# Side-chain swaps in an antibody against a colicin immunity domain

An isoleucine on one of the target's helices offered a hydrophobic foothold in a site otherwise rich in charged residues. The target was a colicin immunity domain-containing protein from Natrialbaceae, possibly a single domain of it, and the binder was an antibody Fv. Every structure and binding outcome here came from prediction rather than measurement.

Target sequence: MTEQPVLSKYQEMIRGYLEGEISAPEFSLNYLQEFKGETMTMSDNTYDILQDLFRKADAYCEDPELREKTSDGIGEAELRKAAIDASNKLDRRLEEIE

Starting antibody: VH: QVQLVQSGAELKKPGSSVKVSCKASGYIFTIYVMNWVKQAPGQGLEWIGRIFPALNRTHYNQDFKDKATLTVDKSTNTAYMELSSLRSEDTAVYYCARLEYRVLADWGQGTLVTVSS VL: DIQMTQSPSTLSASVGDRVTITCKASENINNYLSWYQQKPGKAPKLLIYGASNLQTGVPSRFSGSGSGTDFTLTISSLQPDDFATYYCGQGNNLPYTFGQGTKVEVK

Folding the sequences together gives this model.
Amino acid sequence: MTEQPVLSKYQEMIRGYLEGEISAPEFSLNYLQEFKGETMTMSDNTYDILQDLFRKADAYCEDPELREKTSDGIGEAELRKAAIDASNKLDRRLEEIE
Amino acid sequence: QVQLVQSGAELKKPGSSVKVSCKASGYIFTIYVMNWVKQAPGQGLEWIGRIFPALNRTHYNQDFKDKATLTVDKSTNTAYMELSSLRSEDTAVYYCARLEYRVLADWGQGTLVTVSS
Amino acid sequence: DIQMTQSPSTLSASVGDRVTITCKASENINNYLSWYQQKPGKAPKLLIYGASNLQTGVPSRFSGSGSGTDFTLTISSLQPDDFATYYCGQGNNLPYTFGQGTKVEVK
Repeated sequence: MTEQPVLSKYQEMIRGYLEGEISAPEFSLNYLQEFKGETMTMSDNTYDILQDLFRKADAYCEDPELREKTSDGIGEAELRKAAIDASNKLDRRLEEIE
Repeated sequence: QVQLVQSGAELKKPGSSVKVSCKASGYIFTIYVMNWVKQAPGQGLEWIGRIFPALNRTHYNQDFKDKATLTVDKSTNTAYMELSSLRSEDTAVYYCARLEYRVLADWGQGTLVTVSS
Repeated sequence: DIQMTQSPSTLSASVGDRVTITCKASENINNYLSWYQQKPGKAPKLLIYGASNLQTGVPSRFSGSGSGTDFTLTISSLQPDDFATYYCGQGNNLPYTFGQGTKVEVK
């Protein structure tokens, strides 16, 4: 009940990225900043979902040459897969609290 | 390299339906949004709608919500558009196009649908 | 819905000419404007995205400018391959909408 606002906020941000309204660099930056500063109440399950996406957003590197020079860098296909996974998991969380 | 290969031209009678296919290759089909666009003979471009396979989400232009139905087959990397209750004004070339950050970056070759009385 | 109006509808030009096509949006679309080229019997091809960014593989004689509601596509020196119809498209809001097209034809 009390975590519905945090679920909805991140869902909207993620879907905006996936549906082409927010670029990958914009999404990774905005997501990292929003999650780092998050003060809303959330369950451990929700936190784990968002933290998993945070790790991928933090690893995202737009420049393929720079990406190749790092062991942890990921491109947009991997970022999109992580965002899709997070979106599906957040949808299931929303269904569980209804 | 991204390729979108559409099914062949269709000649249909008024009142019937048609299902146009768009087979994708060169990228991960399920994680990108597919769009459909209409171009009537000698006319410009009109967006029909889009489908996101990974989230099973669709969005339709209001003008087409009772005309077009968008589906996908993830196992064959194929998007489909079905047009119902065909009328002469549905005669057009129909394109599939892949969305890339607010733009339609990759297009299929088009499918001519002709509806003759 | 956001209406996109192109000018001119038809343009006669010769190889080597500087060609300018304008596109006006009925409301602010920021820089979410793209330009497409279409030749008869072919699909549209993306030329410019984000108002001014050249798509990979597109010749540097093509350029785009503008923001907000007024946008311009420029071909600095028209080549034989550039005779085609050009469309602007906005990606700011659903439904995505396009200009009516500008046909660039041989003078």

Antibody residues are marked VH or VL and numbered sequentially along each chain. In the starting model, VH Ile31, Phe52 and Ala54 gathered around that isoleucine, target Ile84. VH Arg50 and Arg57 formed salt bridges with target Glu19, while VH Tyr101 and Arg102 lay along the target loop from Gly20 to Ser23. Each variant was made from, and compared with, the best design so far, called the parent sequence.

## 1. VH Asn56 to Gly

The VH Asn56 to Gly variant was predicted to bind less avidly than the parent sequence and was dropped. This CDR-H2 asparagine had no lasting contact with the target, and the variant could not be placed reliably, so contacts did not explain the loss. Glycine may have made the loop too flexible.

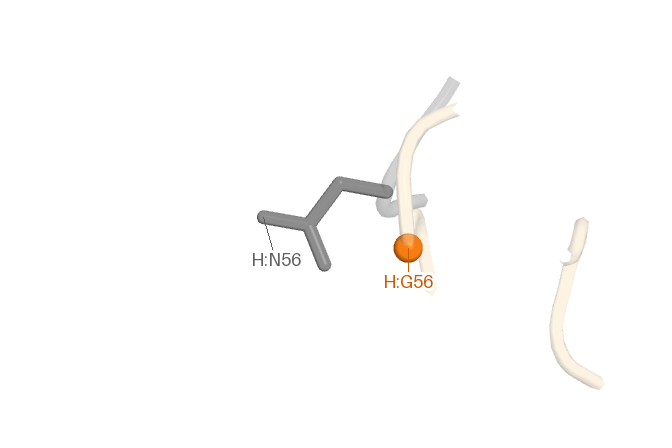
VH Asn56 (gray) to Gly (orange), with the variant laid onto the parent's pose and no target residue (blue in these close-ups) near enough to draw. Only one of the repeated predictions is pictured each time, with dashes for its possible hydrogen bonds; a bond that most other predictions lack is treated as absent in the text.

## 2. VL Tyr96 to Val

Following the swap of VL Tyr96 to Val, the antibody was expected to bind less tightly, so tyrosine stayed. This CDR-L3 residue had only grazed target Glu19, and with valine the binding pose was uncertain. The large ring may have supported neighboring loops in a way a small side chain could not.

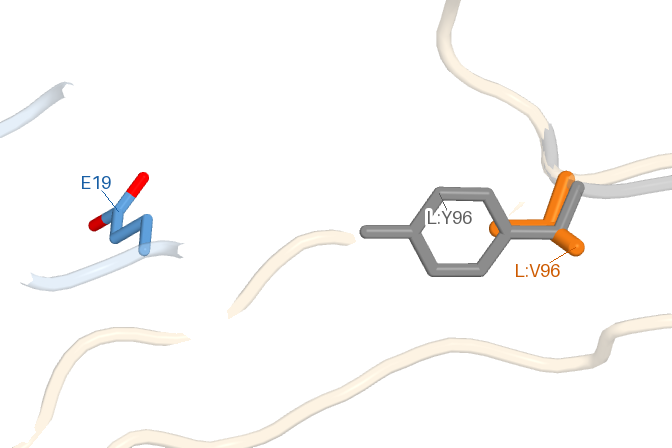
VL Tyr96 to Val, shown with target Glu19.

## 3. VH Leu55 to Val

Predicted affinity for VH Leu55 to Val was severely compromised, and the parent sequence stood. From CDR-H2, leucine had just reached target Leu18, Ile84, Ser87 and Asn88, whereas the variant gave no trustworthy pose. Valine is shorter and branches nearer the backbone, so it may have fallen short of this patch or strained the loop.

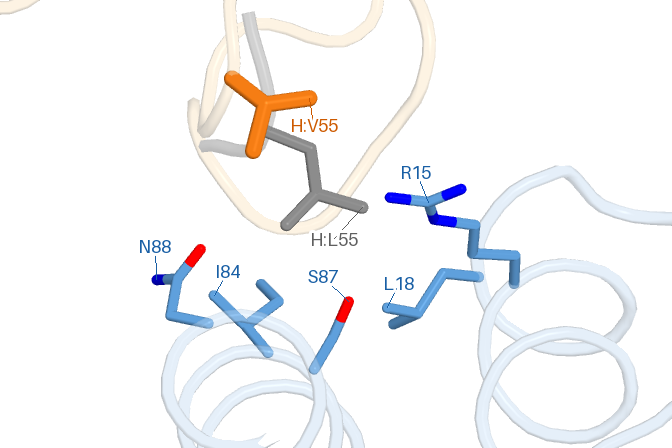
VH Leu55 to Val, laid onto the parent's pose, with target Arg15, Leu18, Ile84, Ser87 and Asn88.

## 4. VH Leu55 to Phe

After VH Leu55 to Phe, the modelled antibody held the target more tightly than the parent sequence did. Leucine's glancing contacts gave way to firm packing against target Leu18, Ile84 and Ser87, and nearby VH Phe52 gained contact with target Glu19. Taken with the valine result, this suggested that the partly hydrophobic patch rewarded a larger nonpolar side chain with more reach. VH Phe55 was carried forward.

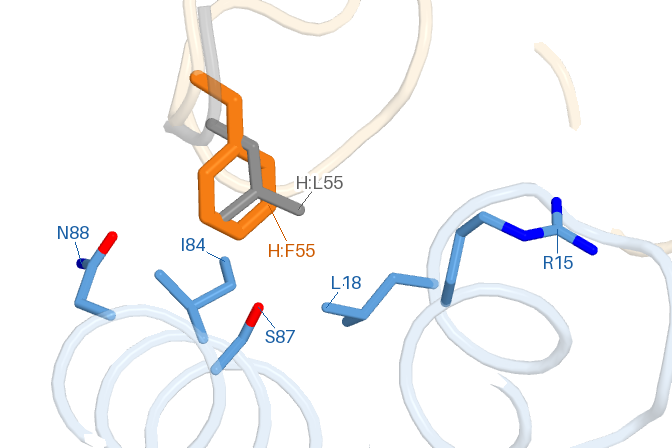
VH Leu55 to Phe, shown with target Arg15, Leu18, Ile84, Ser87 and Asn88.

## 5. VH Glu100 to Gly

VH Glu100 to Gly was a computed improvement on the parent sequence. The CDR-H3 glutamate had made no stable target contact, and glycine only brushed target Gly20. So faint a contact seemed an unlikely cause. Removing a negative charge near an acidic surface, or freeing the backbone, may have mattered more. VH Gly100 joined the parent sequence.

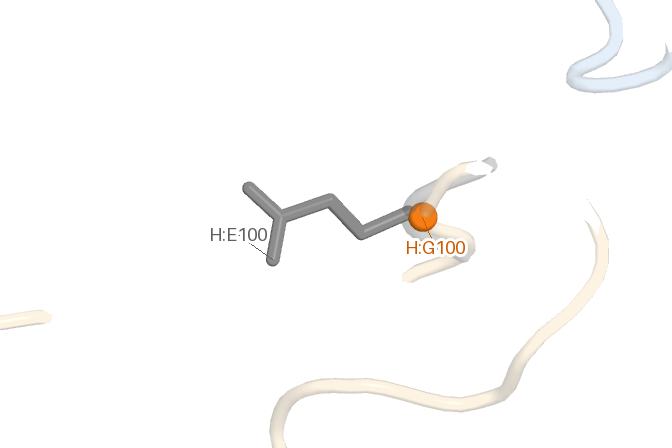
VH Glu100 to Gly, with no target residue near enough to draw.

## 6. VH Ala54 to Ser

VH Ala54 to Ser was expected to leave the strength of the complex about unchanged. Both small side chains rested against target Ile84 from CDR-H2, and the added hydroxyl found no hydrogen-bond partner on the target. Elsewhere, VH Ile31 lost contact with target Lys81 at no evident cost. Alanine was retained.

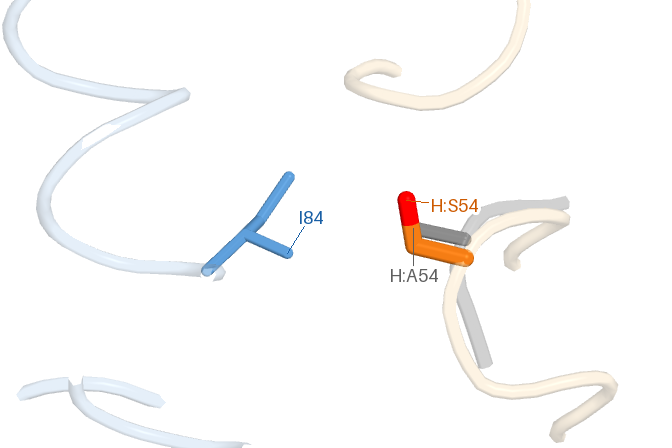
VH Ala54 to Ser, shown with target Ile84.

## 7. VH Gly100 to Asp

The VH Gly100 to Asp variant was predicted to bind less avidly than the parent sequence. Where glycine had lightly touched target Gly20, aspartate brought a negative charge toward target Glu76. Repulsion was a plausible cause, consistent with both acidic residues faring worse here than glycine, which was kept.

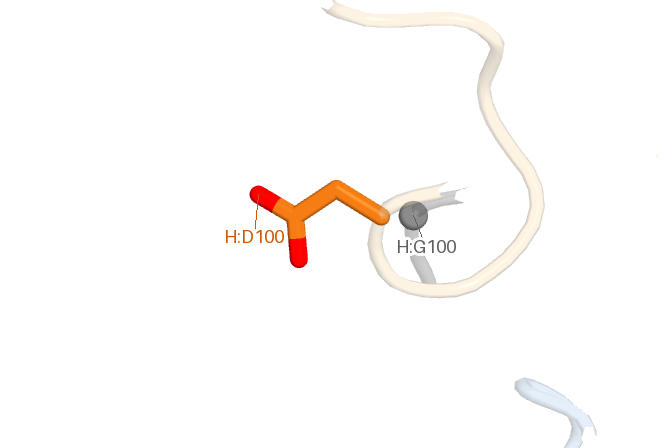
VH Gly100 to Asp, with no target residue close enough to appear.

## 8. VH Phe52 to Met

Following VH Phe52 to Met, the antibody was expected to bind far less tightly, and the swap was discarded. The CDR-H2 ring had lain against target Leu18, Glu19 and Ile84, spanning two helices. With methionine, no dependable pose emerged. Hydrophobicity alone was apparently insufficient, perhaps because a flexible chain could not replace a flat, rigid ring.

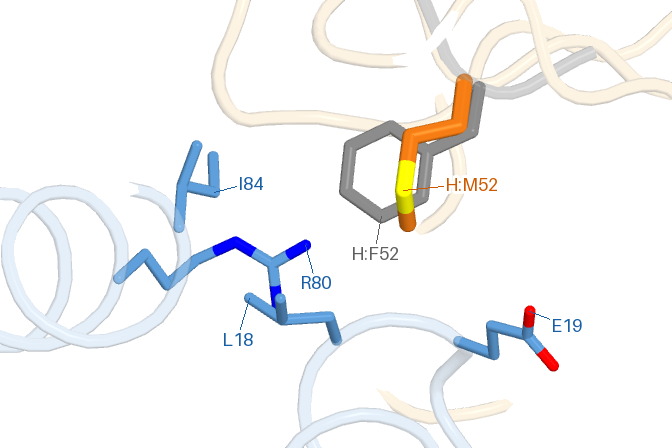
VH Phe52 to Met, shown with target Leu18, Glu19, Arg80 and Ile84.

## 9. VL Tyr96 to Gly

Computed affinity for VL Tyr96 to Gly was compromised, leaving the parent sequence in place. Removing the side chain erased its marginal contact with target Glu19. Since valine had also done worse, the tyrosine's bulk probably mattered, possibly as support where VH and VL meet.

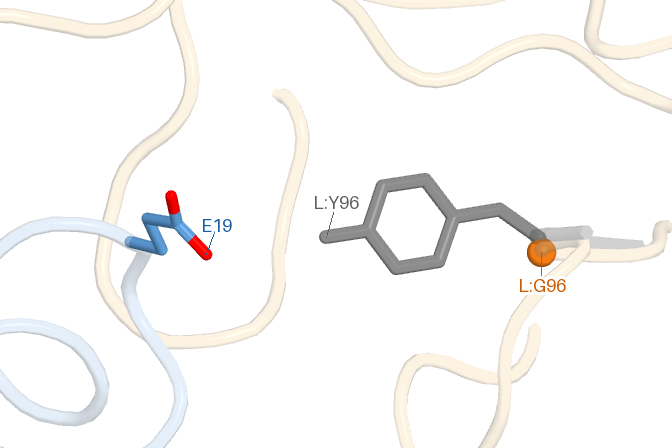
VL Tyr96 to Gly, shown with target Glu19.

## 10. VH Tyr101 to Gln

After VH Tyr101 to Gln, the modelled antibody held the target much more loosely than the parent sequence did. In CDR-H3, glutamine preserved the hydrogen bond to target Glu26 and the contacts with target Ile22 and Ser23, but lost the packing against target Glu21. The ring's broad cover of the loop therefore seemed more valuable than its hydrogen bond. Tyrosine stayed.

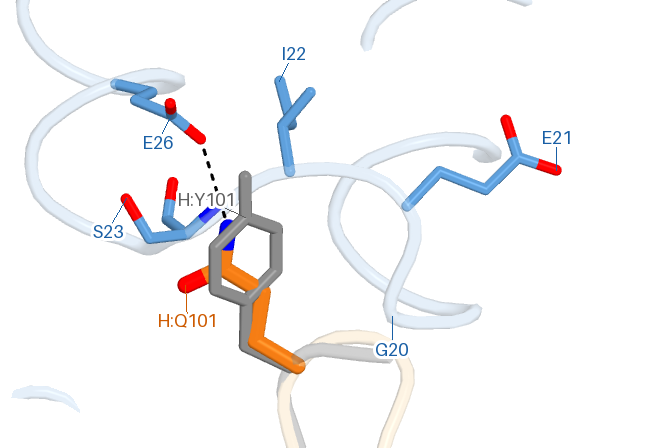
VH Tyr101 to Gln, shown with target Gly20, Glu21, Ile22, Ser23 and Glu26.

## 11. VH Ile31 to Thr

VH Ile31 to Thr was a predicted regression from the parent sequence and was not kept. In CDR-H1, threonine maintained the backbone hydrogen bond to target Arg80 and still met target Arg80 and Ile84, but no longer reached target Ala77 or Lys81. The smaller, more polar side chain probably covered this helix face less well.

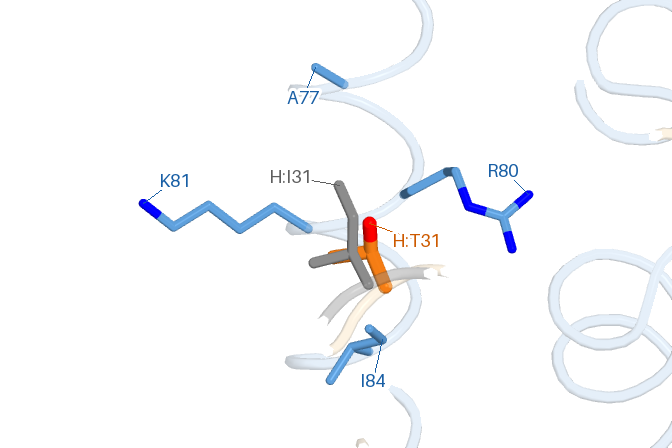
VH Ile31 to Thr, shown with target Ala77, Arg80, Lys81 and Ile84.

## 12. VH Arg102 to His

VH Arg102 to His was expected to weaken the complex, so arginine remained in CDR-H3. Histidine made the same hydrogen bonds to the backbone of target Gly20 and Glu21, and still leaned on Glu21, so its own contacts did not explain the result. Elsewhere, VH Arg50 came near the like-charged target Arg15, and VH Ile31 lost touch with target Lys81. Those shifts, or the reduced positive charge beside an acidic loop, may have contributed.

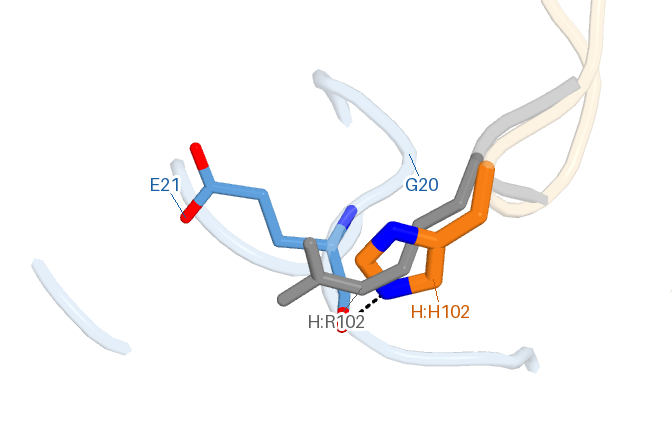
VH Arg102 to His, shown with target Gly20 and Glu21.

## 13. VL Gly91 to Phe

The VL Gly91 to Phe variant was predicted to bind far more avidly than the parent sequence. Contacts did not account for the gain, since neither residue at this CDR-L3 position steadily touched the target. VH Ile31 even lost its contact with target Lys81, and VH Tyr101 its hydrogen bond to target Glu26. The new ring may have filled space within the antibody and braced the binding loops. VL Phe91 was carried forward.

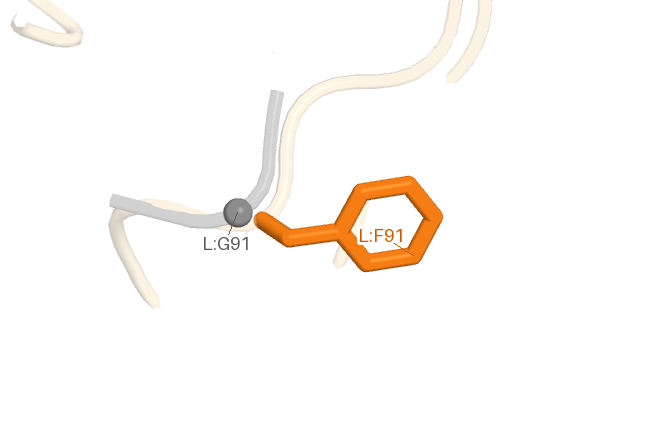
VL Gly91 to Phe, with no target residue near enough to draw.

## 14. VH Arg50 to His

Following VH Arg50 to His, the antibody was expected to bind about as tightly as the parent sequence. This CDR-H2 position gave up its salt bridge to target Glu19, and histidine made no persistent target contact. However, VH Val33 and Leu99 now pressed against that glutamate, which may have compensated. Arginine was retained.

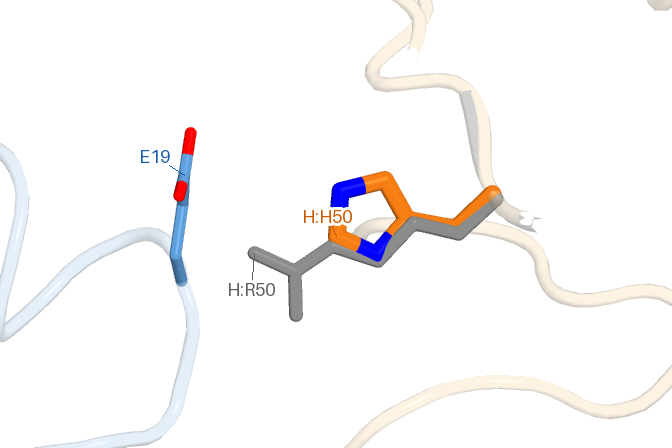
VH Arg50 to His, shown with target Glu19.

## 15. VH Phe52 to Ala

Predicted affinity for VH Phe52 to Ala was badly compromised, and phenylalanine stayed. Alanine lost the packing against target Leu18, Glu19 and Ile84. Elsewhere, VH Ile28 met target Lys81, VH Arg50 hydrogen-bonded to the backbone of target Glu19, and VH Arg57 approached the like-charged target Arg15. As with methionine, the missing ring was the likeliest cause of the decline.

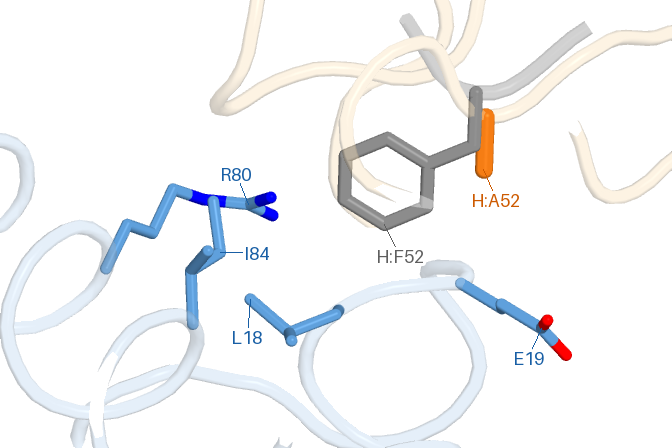
VH Phe52 to Ala, shown with target Leu18, Glu19, Arg80 and Ile84.

## The resulting design and the target's preferences

The best design combined VH Leu55 to Phe, VH Glu100 to Gly and VL Gly91 to Phe. It was predicted to bind far better than the starting antibody, and its interface was modelled with confidence.

Final antibody: VH: QVQLVQSGAELKKPGSSVKVSCKASGYIFTIYVMNWVKQAPGQGLEWIGRIFPAFNRTHYNQDFKDKATLTVDKSTNTAYMELSSLRSEDTAVYYCARLGYRVLADWGQGTLVTVSS VL: DIQMTQSPSTLSASVGDRVTITCKASENINNYLSWYQQKPGKAPKLLIYGASNLQTGVPSRFSGSGSGTDFTLTISSLQPDDFATYYCGQFNNLPYTFGQGTKVEVK

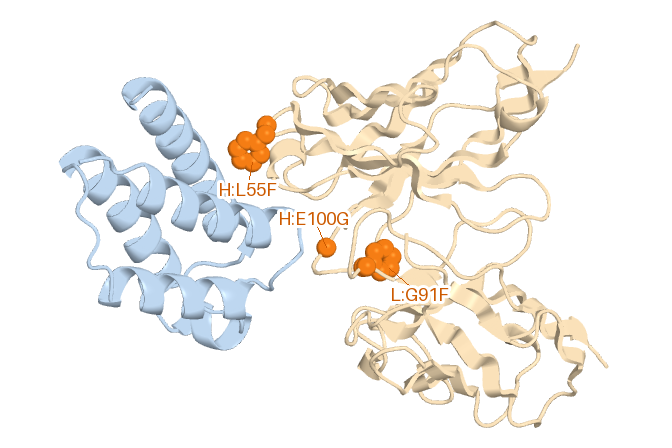
The whole final complex, with the target in pale blue, the antibody in pale orange and the side chains that differ from the start as orange spheres.

The predictions favored an interface carried by VH and rich in aromatic rings: Phe52 and Phe55 over target Leu18 and Ile84, and VH Tyr101 along the target loop from Glu21 to Ser23. They preferred hydrophobic isoleucine at VH 31 against the helix bearing target Arg80, and arginine at VH 102 beside target Glu21. They also favored glycine at VH 100, and the rings of VL Phe91 and Tyr96, which probably acted indirectly.

VH 54 accepted alanine or serine. VH Arg50 and Arg57 both paired with target Glu19, although histidine served about as well at VH 50. The changes to avoid, by these predictions, were removing the rings at VH 52, VH 101 or VL 96, shortening the side chains at VH 31 or 55, placing an acid at VH 100, and putting glycine at VH 56.